The site on this thioesterase family protein poses a mixed chemical problem. A strand offers backbone groups that need hydrogen-bond partners, while the surfaces around it combine hydrophobic side chains with charged ones, and a small binder has to accommodate them all. Nothing here comes from experiment: the structures and outcomes are all computed predictions.

The target sequence is: MKDGLKEGMKLTHTKIVGSEETAAKIASGTLEVYGTPYLVAFMEKTSLDIVAPFLDENESTVGIAMNMKHLRANKVGDEISCESTLVKIEGRKLTFEVKAMYKDIVIGEGVHERFVIDVNKFLSKLN

The starting minibinder, 69 residues long, is: DPLLDRPFDSSLSVRAYPYLDEDGRRRGGAVIKVESNDPADRALLERFGREEVALMARAYDIILDELDQ

Backbone model:
Amino acid sequence: MKDGLKEGMKLTHTKIVGSEETAAKIASGTLEVYGTPYLVAFMEKTSLDIVAPFLDENESTVGIAMNMKHLRANKVGDEISCESTLVKIEGRKLTFEVKAMYKDIVIGEGVHERFVIDVNKFLSKLN
Amino acid sequence: DPLLDRPFDSSLSVRAYPYLDEDGRRRGGAVIKVESNDPADRALLERFGREEVALMARAYDIILDELDQ
């Protein structure tokens, strides 16, 4: 891993809730609201993108924990944001705090953990 | 209006743990705990996330083996 990754680094992503990202699409009902698994994915993507510039070509990260709350419904077309903060580095283990917003309203928050891996070494051991 | 309903105060926790024997020693393998206060989310994760949870457990087991070296 390249030098320069530090605790306190932040990244904010924005996106529009898509018609394919609703609870109805994941068979959790007929509601056309942003599904929790997609919010989790958005939190993960925002977190891993903090680290991506510091990864060597043969490196990636894998998620090992997500503890989050989904606090508000959003409709298709809503513009939401997620801020991730790298709050702890413990060797190859990385801990992020994540907060998702719609306008000035917190729609989700949590803690996410990732581990830095060597891609080829990791894949050779995955069955 | 069902579109105005929030997800109830929904929480989701997914975490990998080392598999430990009764003496607290690591034996290899990993356990994934999934907790949700939404019955629909829990059932969904247990049915449709089984392969992803298994991959997460395997990934963590590989990581732990590398750290032991």

Binder residues S10, L12, V14 and A16 pair through their backbones with target H70, M68, M66 and I64. The binder's helix lies across target I64, F115, I117, F122 and L126. Substitutions are always in the binder, and each variant is compared with the parent sequence, the best design up to that point.

## Position 13

The first substitution is S to R at position 13, where the strand serine only grazes target M66 and N67. The variant comes out behind in the prediction and is dropped. It has no reliable bound pose, so contacts cannot explain the loss.

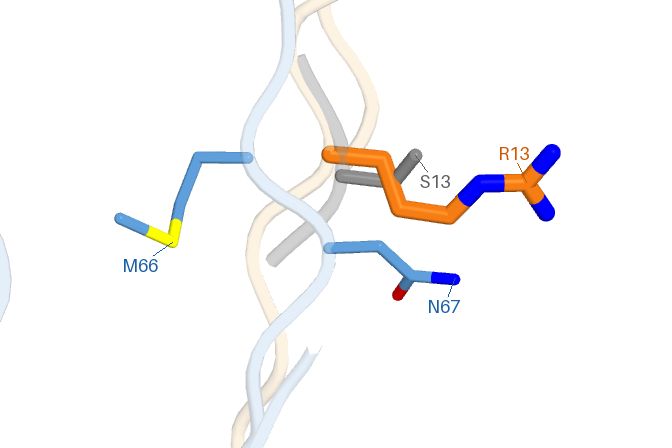
S to R at position 13, with the old side chain gray, the new one orange, and target M66 and N67 blue. These views use one predicted model apiece and draw its polar contacts as dashes; the description keeps to bonds found in a majority of the models.

## Position 65

D to E at position 65 lengthens a helix side chain that has no consistent target contact. The prediction puts this behind the parent sequence. No dependable placement emerges, and why one extra methylene should matter is unclear.

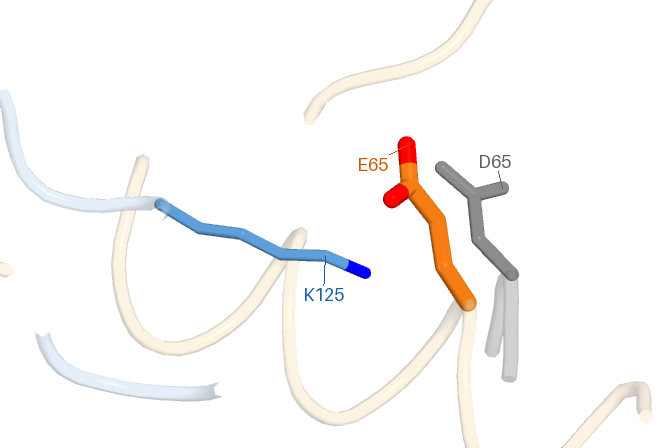
D to E at position 65, with target K125.

## Positions 38 and 44

This variant combines D to N at position 38 with L to F at position 44. The loop aspartate has no regular partner, and the helix leucine rests on target I26. The pair comes out ahead in the prediction and is carried forward.

Binder N38 brushes target S28, F44 reaches target P37 as well as I26, and binder L55 now meets target L126. Broader hydrophobic coverage may help, though its effect cannot be separated from removing the charge.

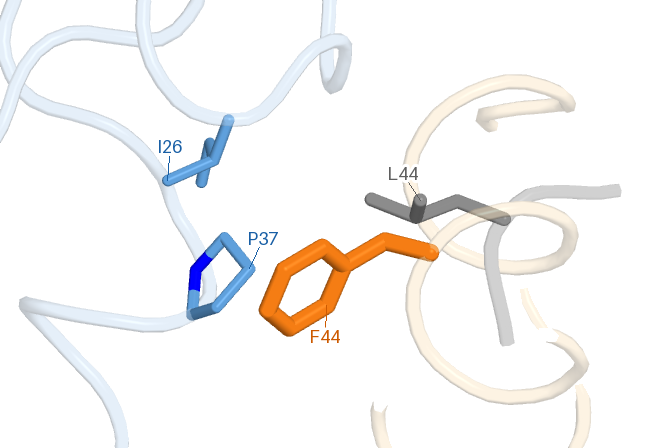
L to F at position 44, with target I26 and P37.

## Positions 3 and 11

Next come L to M at position 3 and S to E at position 11. In this parent sequence the loop leucine has no persistent contact, while the strand serine skims target M68 and K69. The predicted result is level, so neither is kept. The methionine lies against target V33 and A73 and the glutamate against target K69, but these added contacts bring no evident advantage.

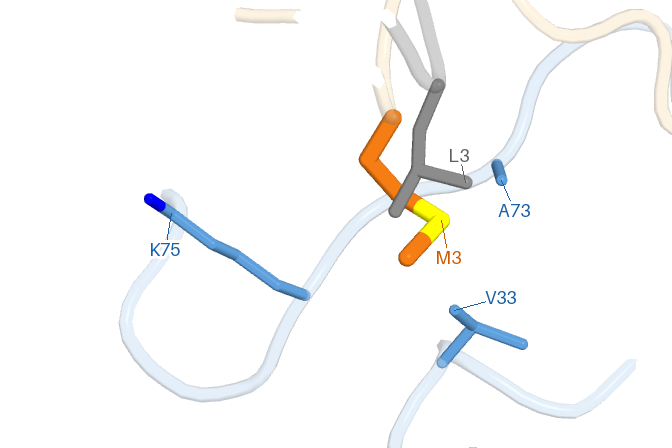
L to M at position 3, with target V33, A73 and K75.

## Position 8

F to Q at position 8 replaces a loop ring that sits against target H70, L71, R72 and A73. This variant falls behind in the prediction. Glutamine preserves the backbone hydrogen bond to target L71 but no longer packs against that residue, and binder R58 loses its bond to target K125. The broad, nonpolar ring probably fits here better than a flexible amide.

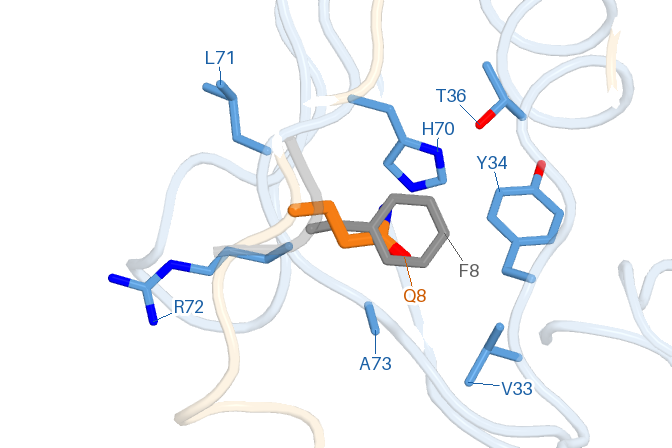
F to Q at position 8, with target residues including H70, L71, R72 and A73.

## Positions 58 and 66

Two helix residues change, R to I at position 58 and E to Q at position 66. The arginine bonds to the backbone of target K125 and touches L126; the glutamate forms salt bridges with target R92 and K125 and touches K121. The variant lands far behind in the prediction, with no trustworthy pose. Losing both sets of polar interactions is a plausible cause, but their shares are unknown.

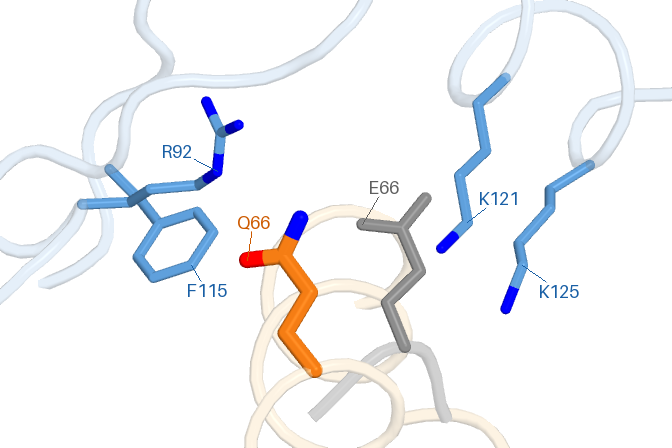
E to Q at position 66, with target R92, F115, K121 and K125.

## Positions 52 and 67

E to K at position 52 accompanies L to Y at position 67, both in the helix. The glutamate has no stable contact, and the leucine leans on target F115. In the prediction this variant moves ahead, becoming the parent sequence.

Binder K52 forms a salt bridge with target E44. Binder Y67 covers target R92 and F115 and hydrogen-bonds to the backbone of D118. Either gain, or both, may outweigh the loss of binder E66's bridge to target R92 and binder L55's contact with target L126.

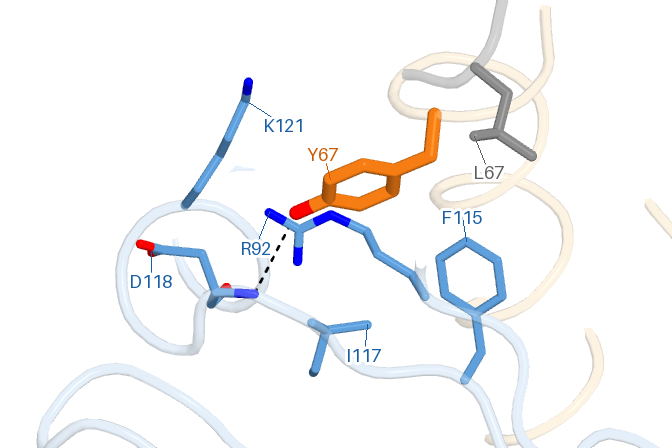
L to Y at position 67, with target R92, F115, I117, D118 and K121.

## Positions 44 and 63

Here F to Y at position 44 is paired with I to F at position 63. The original phenylalanine contacts target I26 and P37, and the helix isoleucine contacts target F115 and I117. The prediction leaves the pair far behind, without a credible binding arrangement. A buried hydroxyl at 44 or crowding at 63 could be responsible.

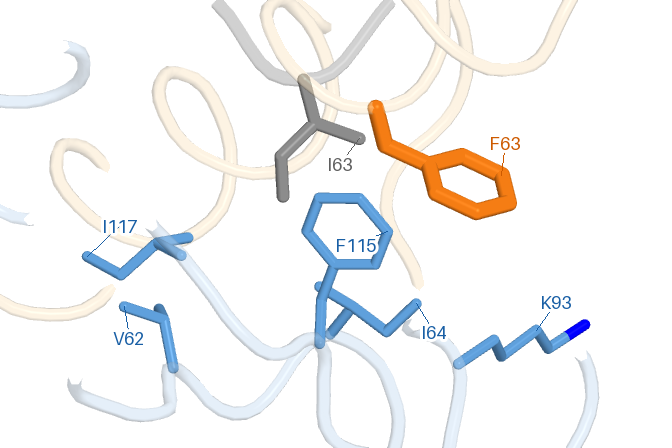
I to F at position 63, with target V62, I64, K93, F115 and I117.

## Positions 16 and 60

A to K at position 16 and Y to A at position 60 both involve target I64, which pairs with the alanine's backbone and supports the tyrosine. Together they come out behind in the prediction. The lysine only grazes I64, without the hydrogen bond, and the new alanine has no lasting contact. Loosening both strand and helix around this residue probably accounts for the decline.

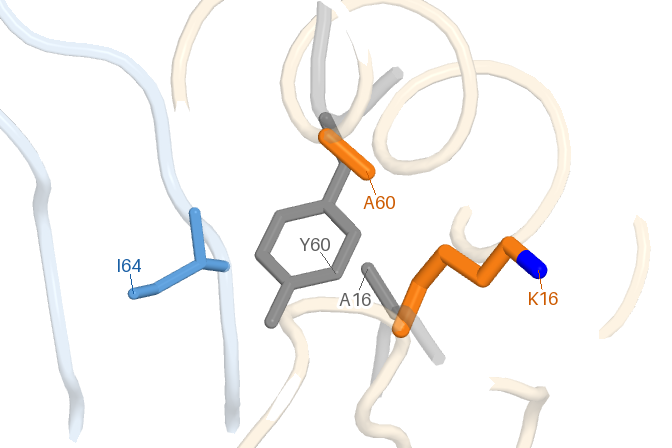
A to K at position 16 and Y to A at position 60, with target I64.

## Position 14

V to R at position 14 alters a strand residue whose backbone pairs with target M66. This finishes far behind in the prediction. The binder shifts: its V31 and K33 now pair with target M66, the arginine finds no regular partner, and binder F8 loses contacts with target H70 and L71. A long, charged side chain apparently does not fit the original arrangement.

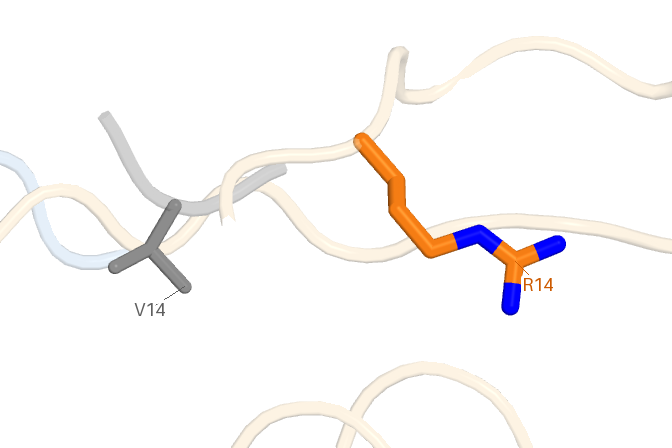
V to R at position 14, with the old binder laid onto the new pose and no target residue near enough to draw.

## Position 58

R to Y at position 58 replaces the arginine that bonds to the backbone of target K125 and rests on L126. The parent sequence stays ahead in the prediction. Tyrosine packs against both residues and bonds to both backbones, yet binder I62 loses target L126 and binder L4 loses a hydrogen bond to target R72. The ring's local fit may come at a cost elsewhere.

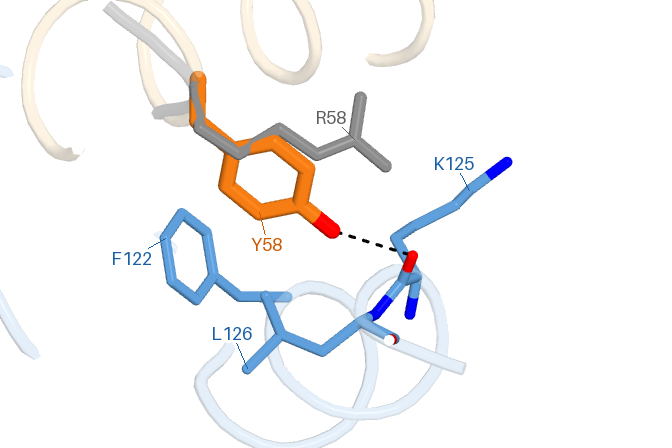
R to Y at position 58, with target F122, K125 and L126.

## Position 59

A to Y at position 59 enlarges a helix residue that touches only target F122. The variant comes out far ahead in the prediction and becomes the parent sequence.

Tyrosine spans target V62, F122 and L126, suggesting that it fills a hydrophobic space between the target's strand and helix that alanine leaves open. Distant contacts change too: binder S10, S11 and L12 gain packing with target T36, K69 and V40, respectively, while binder F44, Y60 and I63 lose target I26, I64 and I117. The whole interface seems to settle differently around the ring.

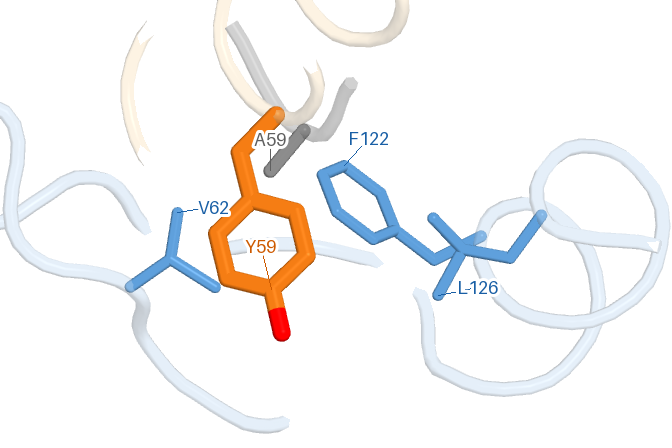
A to Y at position 59, with target V62, F122 and L126.

## Positions 10 and 65

S to Y at position 10 comes with D to K at position 65. The serine touches target T36 and pairs with H70, and the aspartate by now bridges to target K125. This combination slips behind in the prediction. Backbone pairing survives, but the T36 contact and the salt bridge disappear, as does binder D41's bond to the T36 backbone. Crowding by tyrosine or repulsion between lysines could contribute.

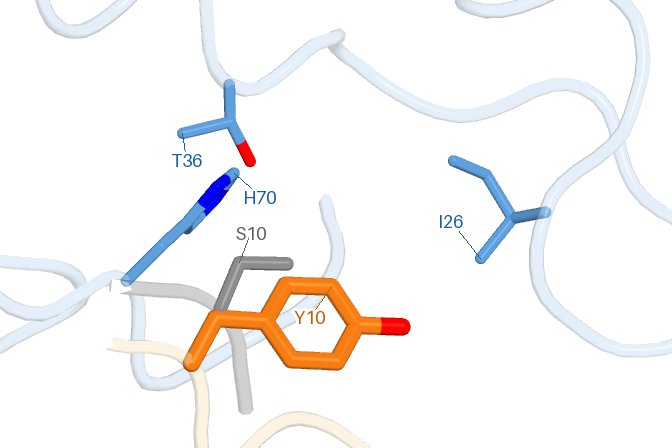
S to Y at position 10, with target I26, T36 and H70.

## Positions 13 and 44

S to R at position 13 returns, alongside F to L at position 44. The serine lightly touches target M66 and N67, and the phenylalanine now covers target A23, P37 and Y38. The prediction is essentially a tie, and the parent sequence stands. Arginine lies against target N67, while leucine keeps A23 and P37 but loses Y38. Arginine's earlier penalty therefore seems to depend on the surrounding sequence.

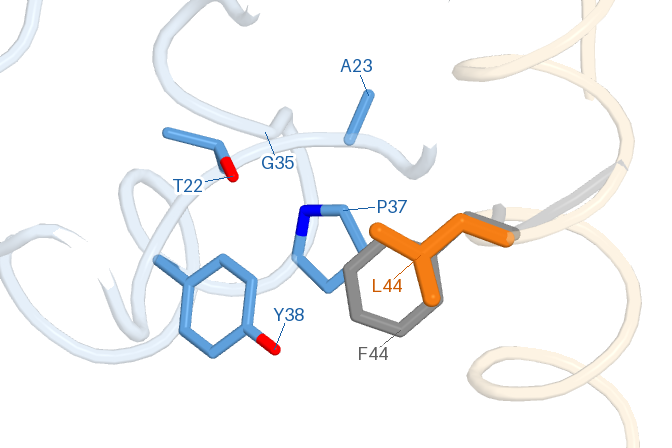
F to L at position 44, with target T22, A23, G35, P37 and Y38.

## Position 65 again

D to Y at position 65 replaces the aspartate bridging to target K125. The variant comes out about even in the prediction and is not adopted. Tyrosine packs against that lysine while binder E66 loses its bridge to it, so packing may roughly compensate for charge pairing.

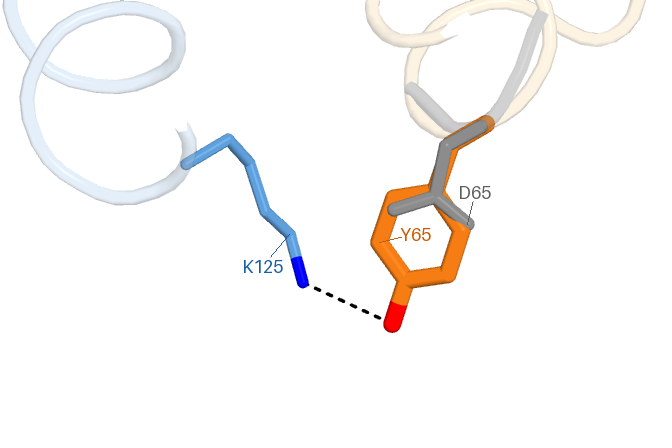
D to Y at position 65, with target K125.

## Positions 45 and 63

L to I at position 45 is combined with I to A at position 63. The helix leucine meets target T36 and P37, and the original isoleucine meets target F115 and F122. The prediction places this variant behind. Binder I45 keeps both partners, whereas A63 loses target F122. That suggests alanine is too small, although neither substitution is tested alone.

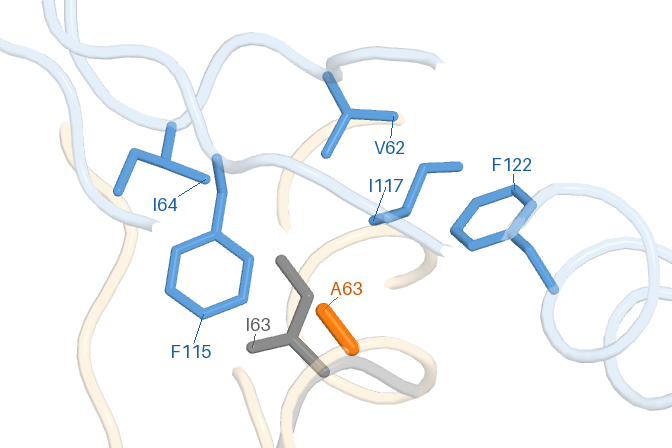
I to A at position 63, with target V62, I64, F115, I117 and F122.

## Position 14 again

V to I at position 14 adds one carbon to a residue that both pairs with and packs against target M66. The predicted standing is about unchanged, and valine stays. Isoleucine retains both interactions, consistent with a position that accepts branched hydrophobic side chains.

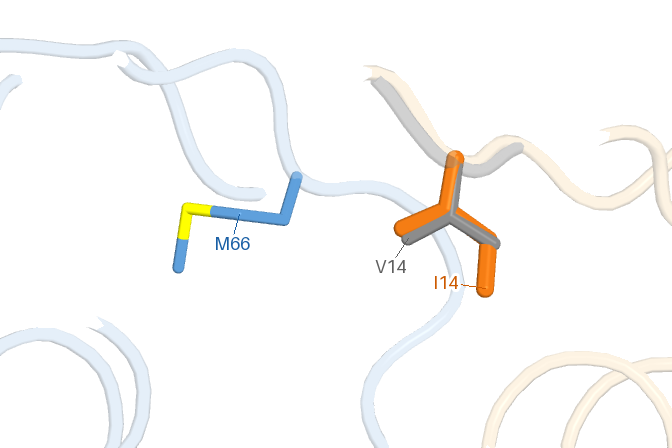
V to I at position 14, with target M66.

## What the predictions favor

The best design overall is: DPLLDRPFDSSLSVRAYPYLDEDGRRRGGAVIKVESNNPADRAFLERFGREKVALMARYYDIILDEYDQ

It carries D to N at position 38, L to F at position 44, E to K at position 52, A to Y at position 59 and L to Y at position 67. It comes out far ahead of the start in the prediction, with a confidently modelled interface.

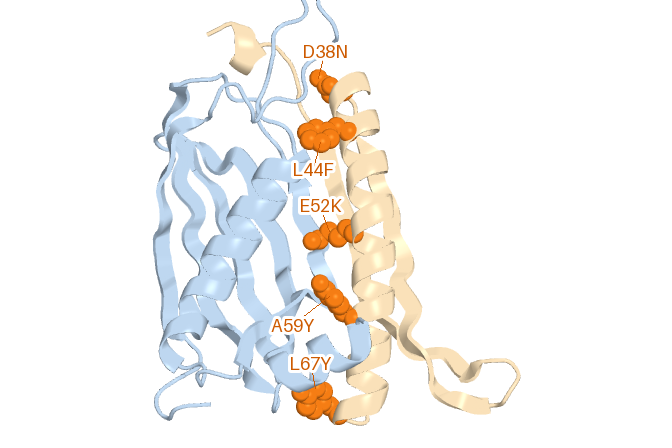
The final complex, with the target pale blue, the binder pale orange and side chains that differ from the start as orange spheres.

The predictions favor a binder strand paired to the target through positions 10, 12, 14 and 16, with valine or isoleucine at 14 and phenylalanine in the adjoining loop at 8. On the helix, the clearest preference is tyrosine at 59, against target V62, F122 and L126. Around it, the favored design has arginine at 58, isoleucine at 62 and 63, and glutamate at 66 facing target K125. Lysine at 52, opposite target E44, and tyrosine at 67, beside target F115, are supported as a pair. Position 44 accommodates phenylalanine or leucine near target P37.

The predictions argue against arginine at 14, glutamine at 8 and tyrosine at 58. Less certainly, because the substitutions come in pairs, they discourage resizing 63, removing the charges at 58 and 66 together, and loosening the contacts around target I64 or T36.